# Substitutions in a nanobody against a gammaproteobacterial regulatory protein

The binder, a nanobody, covers a surface made mostly of loops on a regulatory protein from Gammaproteobacteria, where hydrophobic side chains lie among exposed backbone groups. All structures and binding effects here are computed, not measured.

Target sequence: MRKELINSTNVPAAVGAYSHGTAYENLIFTSGQLPVNRDTGHVVAGNISEQSKQSLENLKSVIEAGGGNMETVLKTTCYLANIEDFAEFNTIYSEMFGKDFPARSCFAVEDLPLGVLVEVEAIAHKA

Starting binder: QVQLQESGGGLVQPGGSLRLSCAASGFTFSEYNMYWVRQAPEKGLEWVSTINAKNGSTYYKDSVKGRFTVSRDNAKNTLYLQMNSLKPEDAAQYYCATLLGGGHSGYYRGQGTQVTVSS

The predicted pose of the binder on its target:
């Protein structure tokens, strides 16, 4: 049995040591999702709410490309640049998942790539 | 091996100008978006500017729009940041960066170059 590589939308296959996501049997694993528009490379400027929305939208796109959906997410790991942003992040997170939330770890880290405020990764199953 | 080397930092007075350069190697420079980020003393890392590899579109943090210009020379594998009308709040360590593959594990950043703005 081999792992599958997940390609999100029409983005060309990754070059270098990364995948948007991988799958094995019915499990889906995503890389950390930054609040970056993947078509333009634009970092979403502004506050934690706007960045959380973009990061979670990117996460959703990878999960759907792998055959899952937000209801099939089993575990999230959420990285914040500042722990003080948790309440505002959590508001956006709650809206994006709706109900029956996945298991979650959320904590602050020293740095995130590009100086972003949030990064999220997930494990999901295929629908 | 990916390498990013910034240069061109220094001391300037408020209202002055500097041009930063970033020499890149170890990847196909023309295929990847490039970024400038900065970190001031006792502050977190902050995104400054993006230049898109495909169409050359540029994006800027609001506080630097109209003063900073990002550009790239694909023939020389070099990223530039022209900084005009510098303010004390622009003083920081400036880094160039890229996302090889669009995620955390493909993030590369140089050692940085120091910009100091004082009268």

Numbering is sequential along each chain. Initially, binder Tyr35, Val37, Leu99 and Tyr107 surround target Leu114. Binder Trp47 and CDR2 meet the target's Thr40–Val43 loop, while CDR3 reaches target Tyr18 and Glu119.

## H104V/Y107E

The binder with H104V/Y107E is a predicted hit comparable to the starting design, which remains the running best. In CDR3, Val104 gives up histidine's hydrogen bond to target Glu119 and lies against target Tyr18, His20 and Ser31. Glu107 keeps tyrosine's contacts with target Pro113 and Leu114 and adds a hydrogen bond to the latter's backbone. Gains and losses may cancel.

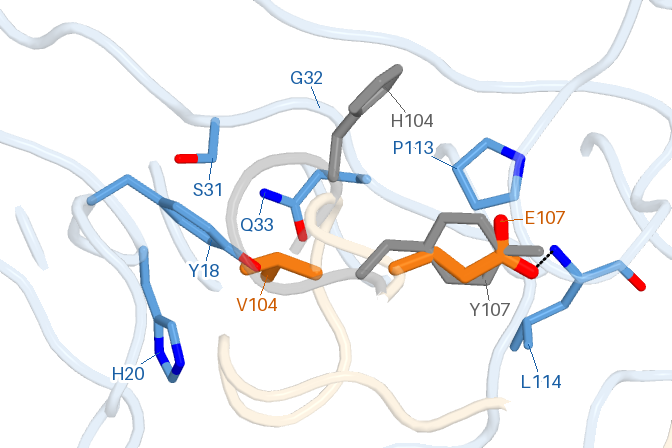
H104V/Y107E, with the old binder overlaid on the new pose: old side chains gray, new ones orange, and target residues including Tyr18, His20 and Leu114 blue. Dashes in these pictures mark polar contacts in a single prediction; some don't hold up in repeat predictions, and the text doesn't count them.

## N52Y/Y59R/L99I

Modeling suggests that N52Y/Y59R/L99I greatly loosens binding versus the running best. Beforehand, CDR2's Asn52 hydrogen-bonds to the target Thr40 backbone, Tyr59 rests on target Thr40 and His42, and CDR3's Leu99 touches target Leu34 and Leu114. The variant cannot be placed reliably, so its contacts are unknown.

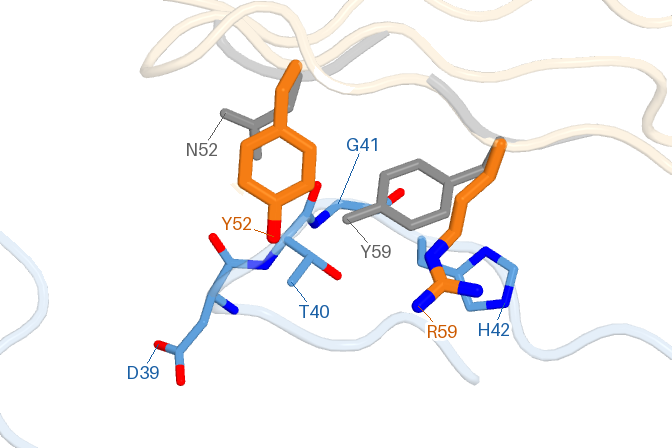
N52Y/Y59R overlaid on the earlier pose, beside target Asp39 through His42.

## Y59R/L99S/L100Y

With Y59R/L99S/L100Y, this binder is predicted to bind far more loosely. No dependable pose emerges. Serine may leave a gap where binder Leu99 meets two target leucines, and tyrosine adds bulk where binder Leu100 only grazes target Val15 and Tyr18. Neither effect is separable from Y59R.

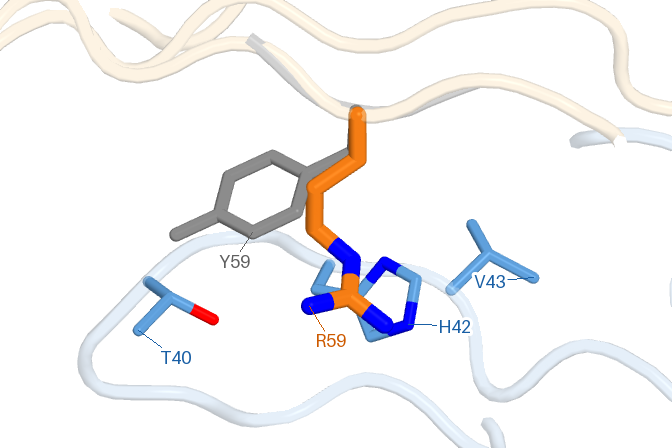
Y59R overlaid on the earlier pose, near target Thr40, His42 and Val43.

## T50F/L99Y

The T50F/L99Y mutant is expected to bind much less avidly than the running best. Its placement is uncertain. Aromatic rings may be too large both at CDR2's Thr50, which skims target Gly41 and Val43, and at binder Leu99.

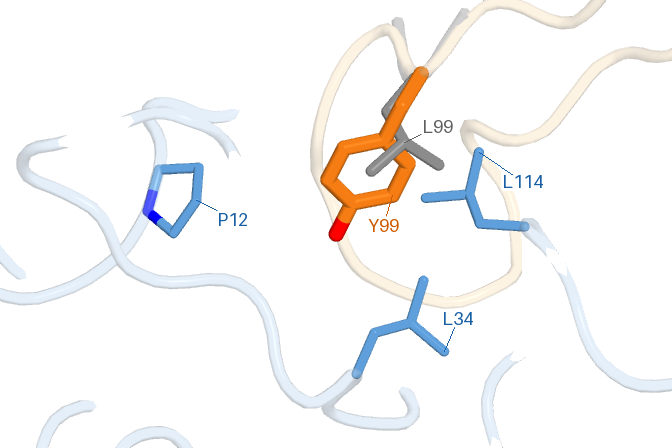
L99Y with target Pro12, Leu34 and Leu114.

## Y59T/H104R

Where Y59T/H104R is made, predicted affinity climbs, and this design becomes the running best. Binder Arg104 turns histidine's hydrogen bond with target Glu119 into a salt bridge while staying against target Pro113. The smaller Thr59 loses tyrosine's contact with target Thr40 but hydrogen-bonds to target His42, as binder Ser57 now does. Charge pairing, the new hydrogen bonds or both could explain the gain.

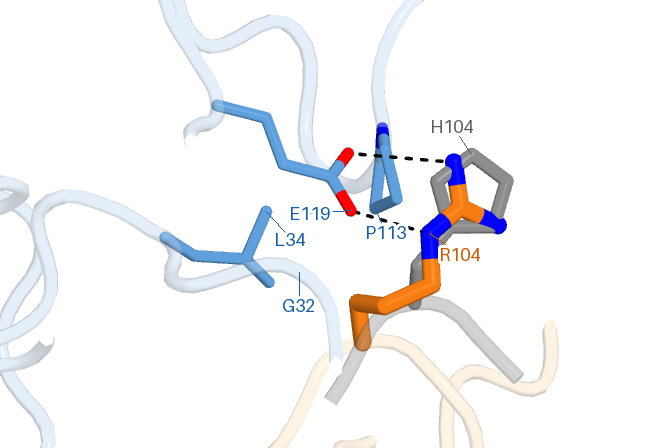
H104R with target Gly32, Leu34, Pro113 and Glu119.

## T59Y/R104L/G106N

The binder with T59Y/R104L/G106N is a weaker predicted hit than the running best. Its Leu104 cannot form the salt bridge and finds no lasting contact, while binder positions 57 and 59 lose their hydrogen bonds to target His42. CDR3's Asn106 reaches the target Val15 backbone and leans on target Tyr18, which glycine only brushes, but apparently does not compensate.

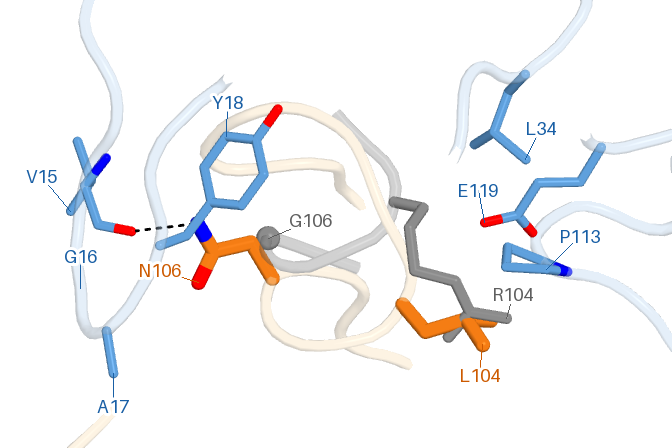
R104L/G106N with target Val15, Tyr18, Pro113 and Glu119.

## T50H/G103M/Y107N

The modeled complex suggests that T50H/G103M/Y107N sharply loosens binding. Binder His50 adds a hydrogen bond to the target Thr40 backbone, and CDR3's Met103 trades glycine's bond to target Tyr18 for contacts with target Leu34, Val36, Arg38 and Asn58. However, Asn107 loses tyrosine's hold on target Leu114, and binder Ser57 and Thr59 stop hydrogen-bonding to target His42. These losses plausibly dominate.

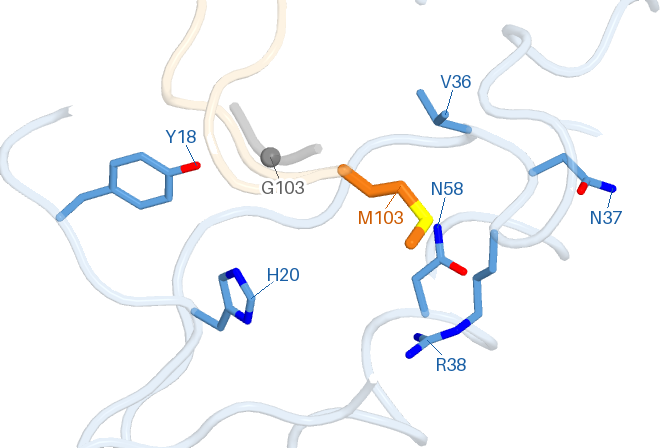
G103M with target Tyr18, Val36, Arg38 and Asn58.

## G106W/Y107Q

With G106W/Y107Q, computed binding is far looser. The variant has no trustworthy pose. Tryptophan may crowd CDR3 where glycine sits near target Tyr18, and glutamine removes the ring lying on target Pro113 and Leu114.

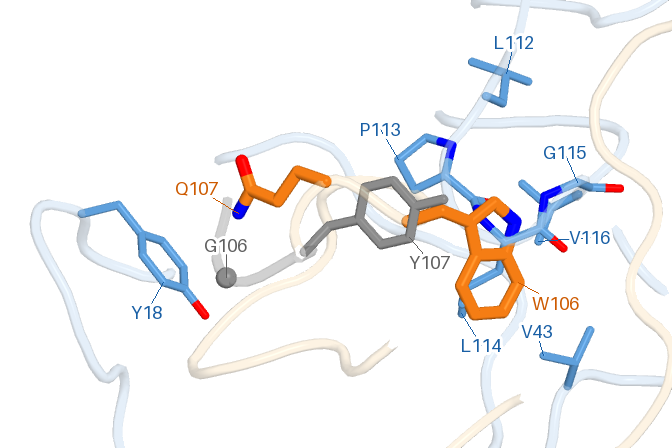
G106W/Y107Q overlaid on the earlier pose, near target Tyr18, Pro113 and Leu114.

## T50V/S105A

The T50V/S105A mutant is expected to bind less avidly than the running best. Each substitution removes a hydroxyl, yet Val50 still touches target His42 and CDR3's Ala105 still touches target Tyr18. Binder Asn33 even gains a hydrogen bond to the target Gly41 backbone. The contacts do not explain the decline.

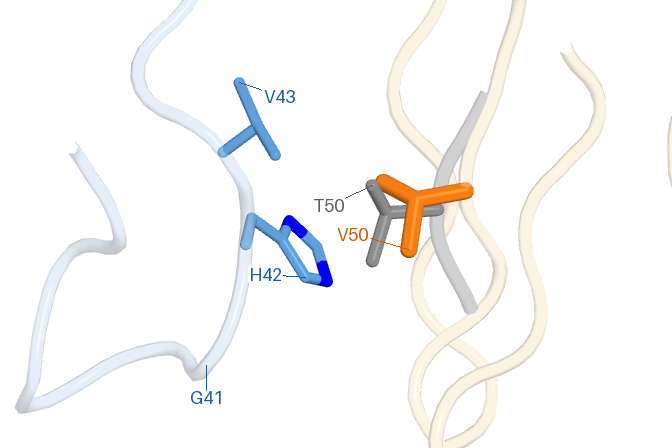
T50V with target Gly41, His42 and Val43.

## T50H/S57K/G101Y

Where T50H/S57K/G101Y is made, predicted affinity slips. In CDR3, Tyr101 adds packing on target Val11, Ala14 and Tyr18 through His20, where glycine offers only backbone hydrogen bonds. In CDR2, position 50 shifts from target His42 to Thr40 and Gly41, and positions 57 and 59 lose their bonds to that histidine, which may outweigh the added packing.

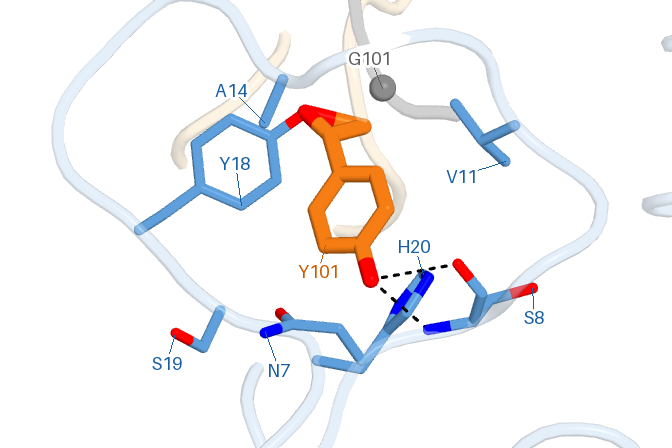
G101Y with target Val11, Ala14, Tyr18 and His20.

## Y32F/T50D/L100D

The binder with Y32F/T50D/L100D is a stronger predicted hit and becomes the running best. Where threonine simply touches target His42, Asp50 hydrogen-bonds to it and to the target Val43 backbone. Asp100 keeps leucine's contact with target Val15 and hydrogen-bonds to that residue's backbone and to target Tyr18 and His20, although binder Gly101 loses its bonds there. CDR1's Phe32 retains target Val15 and adds Pro12. Short carboxylates seem suited to these exposed donors, but no substitution is tested alone.

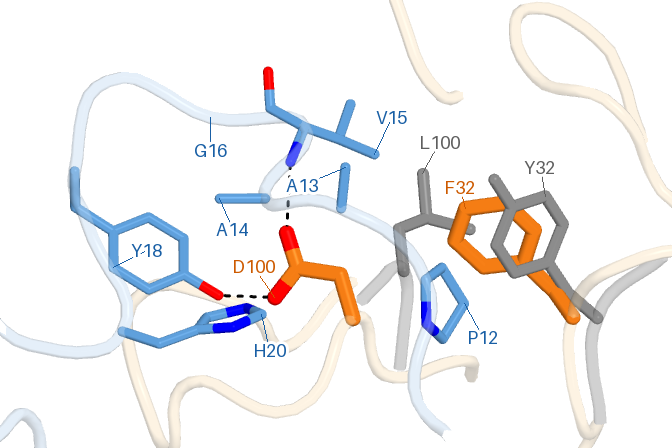
Y32F/L100D with target Pro12, Val15, Tyr18 and His20.

## D50L/Y107M

The modeled complex suggests that D50L/Y107M greatly loosens binding versus the running best. Binder Leu50 touches target Gly41 and His42 but cannot make aspartate's hydrogen bonds. Met107 stays against target Pro113 and Leu114 without tyrosine's bond to the backbone, and binder Trp47 loses its backbone pairing with target Leu114. Packing alone appears a poor replacement for these bonds taken together.

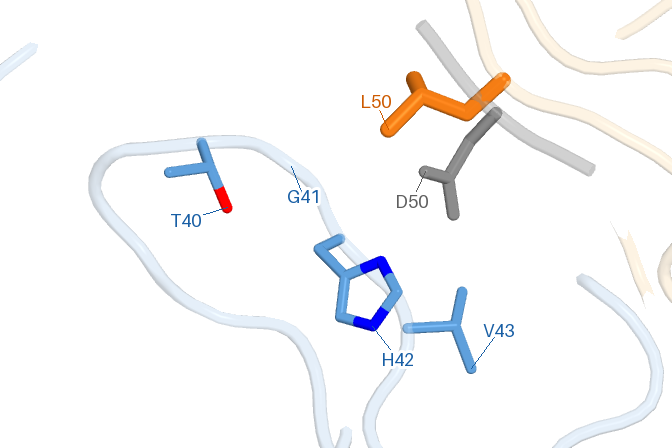
D50L with target Thr40 through Val43.

## D100M/G102T

With D100M/G102T, this binder is predicted to bind much like the running best, which is kept. Met100 sheds aspartate's side-chain hydrogen bonds but still contacts target Val15 and Tyr18. CDR3's Thr102 preserves glycine's backbone bond to target Tyr18 and adds packing on target Val11 and His20, perhaps balancing the loss.

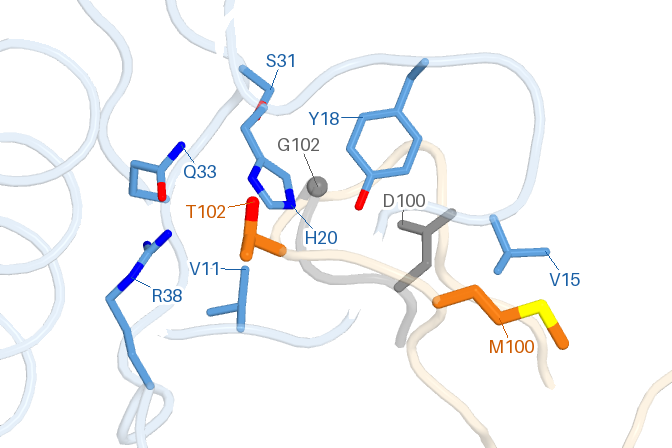
D100M/G102T with target Val11, Val15, Tyr18 and His20.

## Y35R/S105T

The Y35R/S105T mutant is expected to bind far less avidly. No reliable complex is obtained. CDR1's Tyr35 normally hydrogen-bonds to the target Gly41 backbone and sits against target Val43 and Leu114, so arginine may bury a charge among hydrophobic groups. The milder change at binder Ser105, beside target Tyr18, could also contribute.

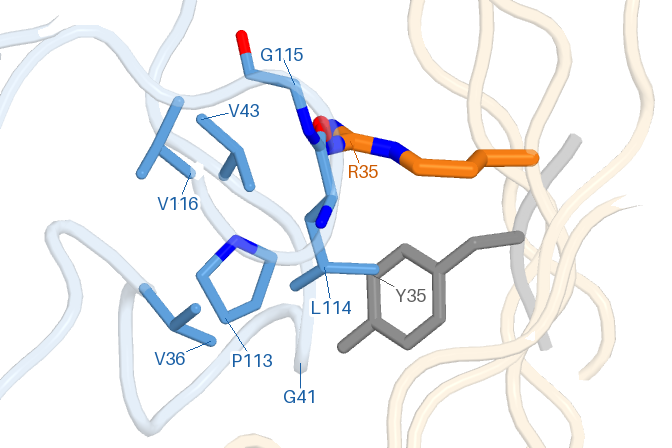
Y35R with target Gly41, Val43 and Leu114.

## G102H/Y107L

Where G102H/Y107L is made, predicted affinity is roughly preserved, and the running best stands. Binder His102 loses glycine's bond to target Tyr18 and merely grazes target Val11, while Leu107 no longer holds target Pro113 and Leu114. Framework Leu45 gains a backbone hydrogen bond to target Asp111, but the contacts do not fully explain this tolerance.

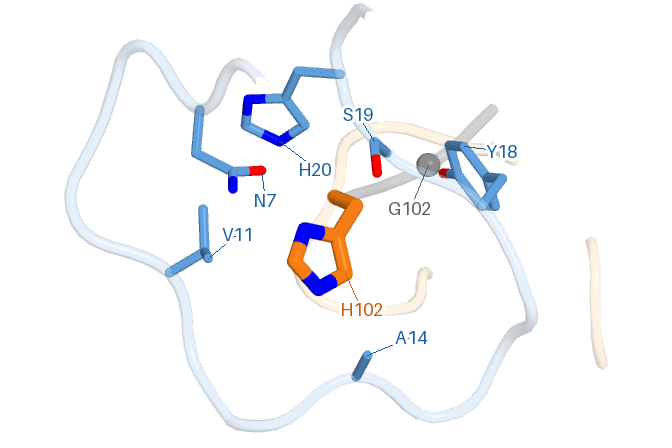
G102H near target Val11, Tyr18 and His20, with the old binder overlaid on the new pose.

## F32L/A97L/D100M

The binder with F32L/A97L/D100M is a comparable predicted hit and is not carried forward. Leu32 loses phenylalanine's contacts with target Pro12 and Val15, and Met100 replaces aspartate's hydrogen bonds with glancing contact. CDR3's Leu97 presses on target Leu114, which alanine scarcely reaches, and may compensate. The pose also shifts, complicating that reading.

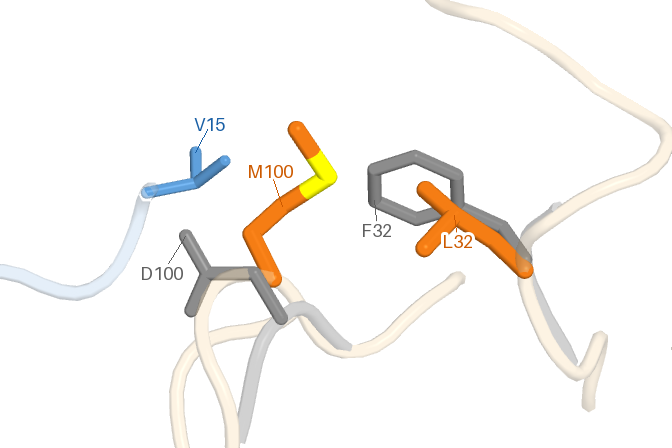
F32L/D100M near target Val15, with the old binder overlaid on the new pose.

## Y32F/T50D/Y59T/L100D/H104R

The overall best design combines Y59T/H104R with Y32F/T50D/L100D. It is predicted to bind better than the start, with moderate confidence in its interface.

Final binder: QVQLQESGGGLVQPGGSLRLSCAASGFTFSEFNMYWVRQAPEKGLEWVSDINAKNGSTTYKDSVKGRFTVSRDNAKNTLYLQMNSLKPEDAAQYYCATLDGGGRSGYYRGQGTQVTVSS

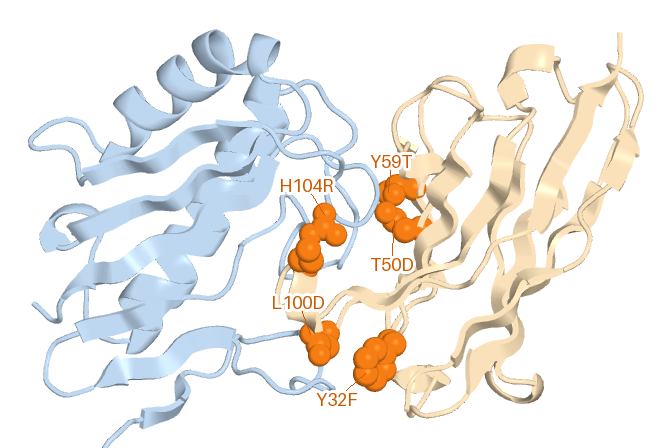
The final complex, with the target pale blue, the binder pale orange and side chains that differ from the start as orange spheres.

## What the predictions favor

The predictions favor a hydrophobic surround for target Leu114, supplied by binder Tyr35, Val37 and Leu99, with Trp47 alongside. Every design replacing Tyr35 or Leu99 fares far worse, though always with other substitutions. Binder Tyr107 seems more negotiable, since designs carrying glutamate or leucine there hold level.

Facing target His42 and Val43, they favor small polar side chains: binder Asp50, Ser57 and Thr59, with Asn52 nearby. All designs with a hydrophobic residue or histidine at position 50 lose ground.

Around target Val15 and Tyr18, binder Phe32 and Asp100 are favored but appear replaceable. Binder Arg104 also arrives with an improvement, although in the final model it bonds to the target Asp111 backbone instead of pairing with Glu119.

The predictions argue against charge at binder position 35, reshaping position 99, and gaining CDR3 packing at the expense of hydrogen bonds to target His42.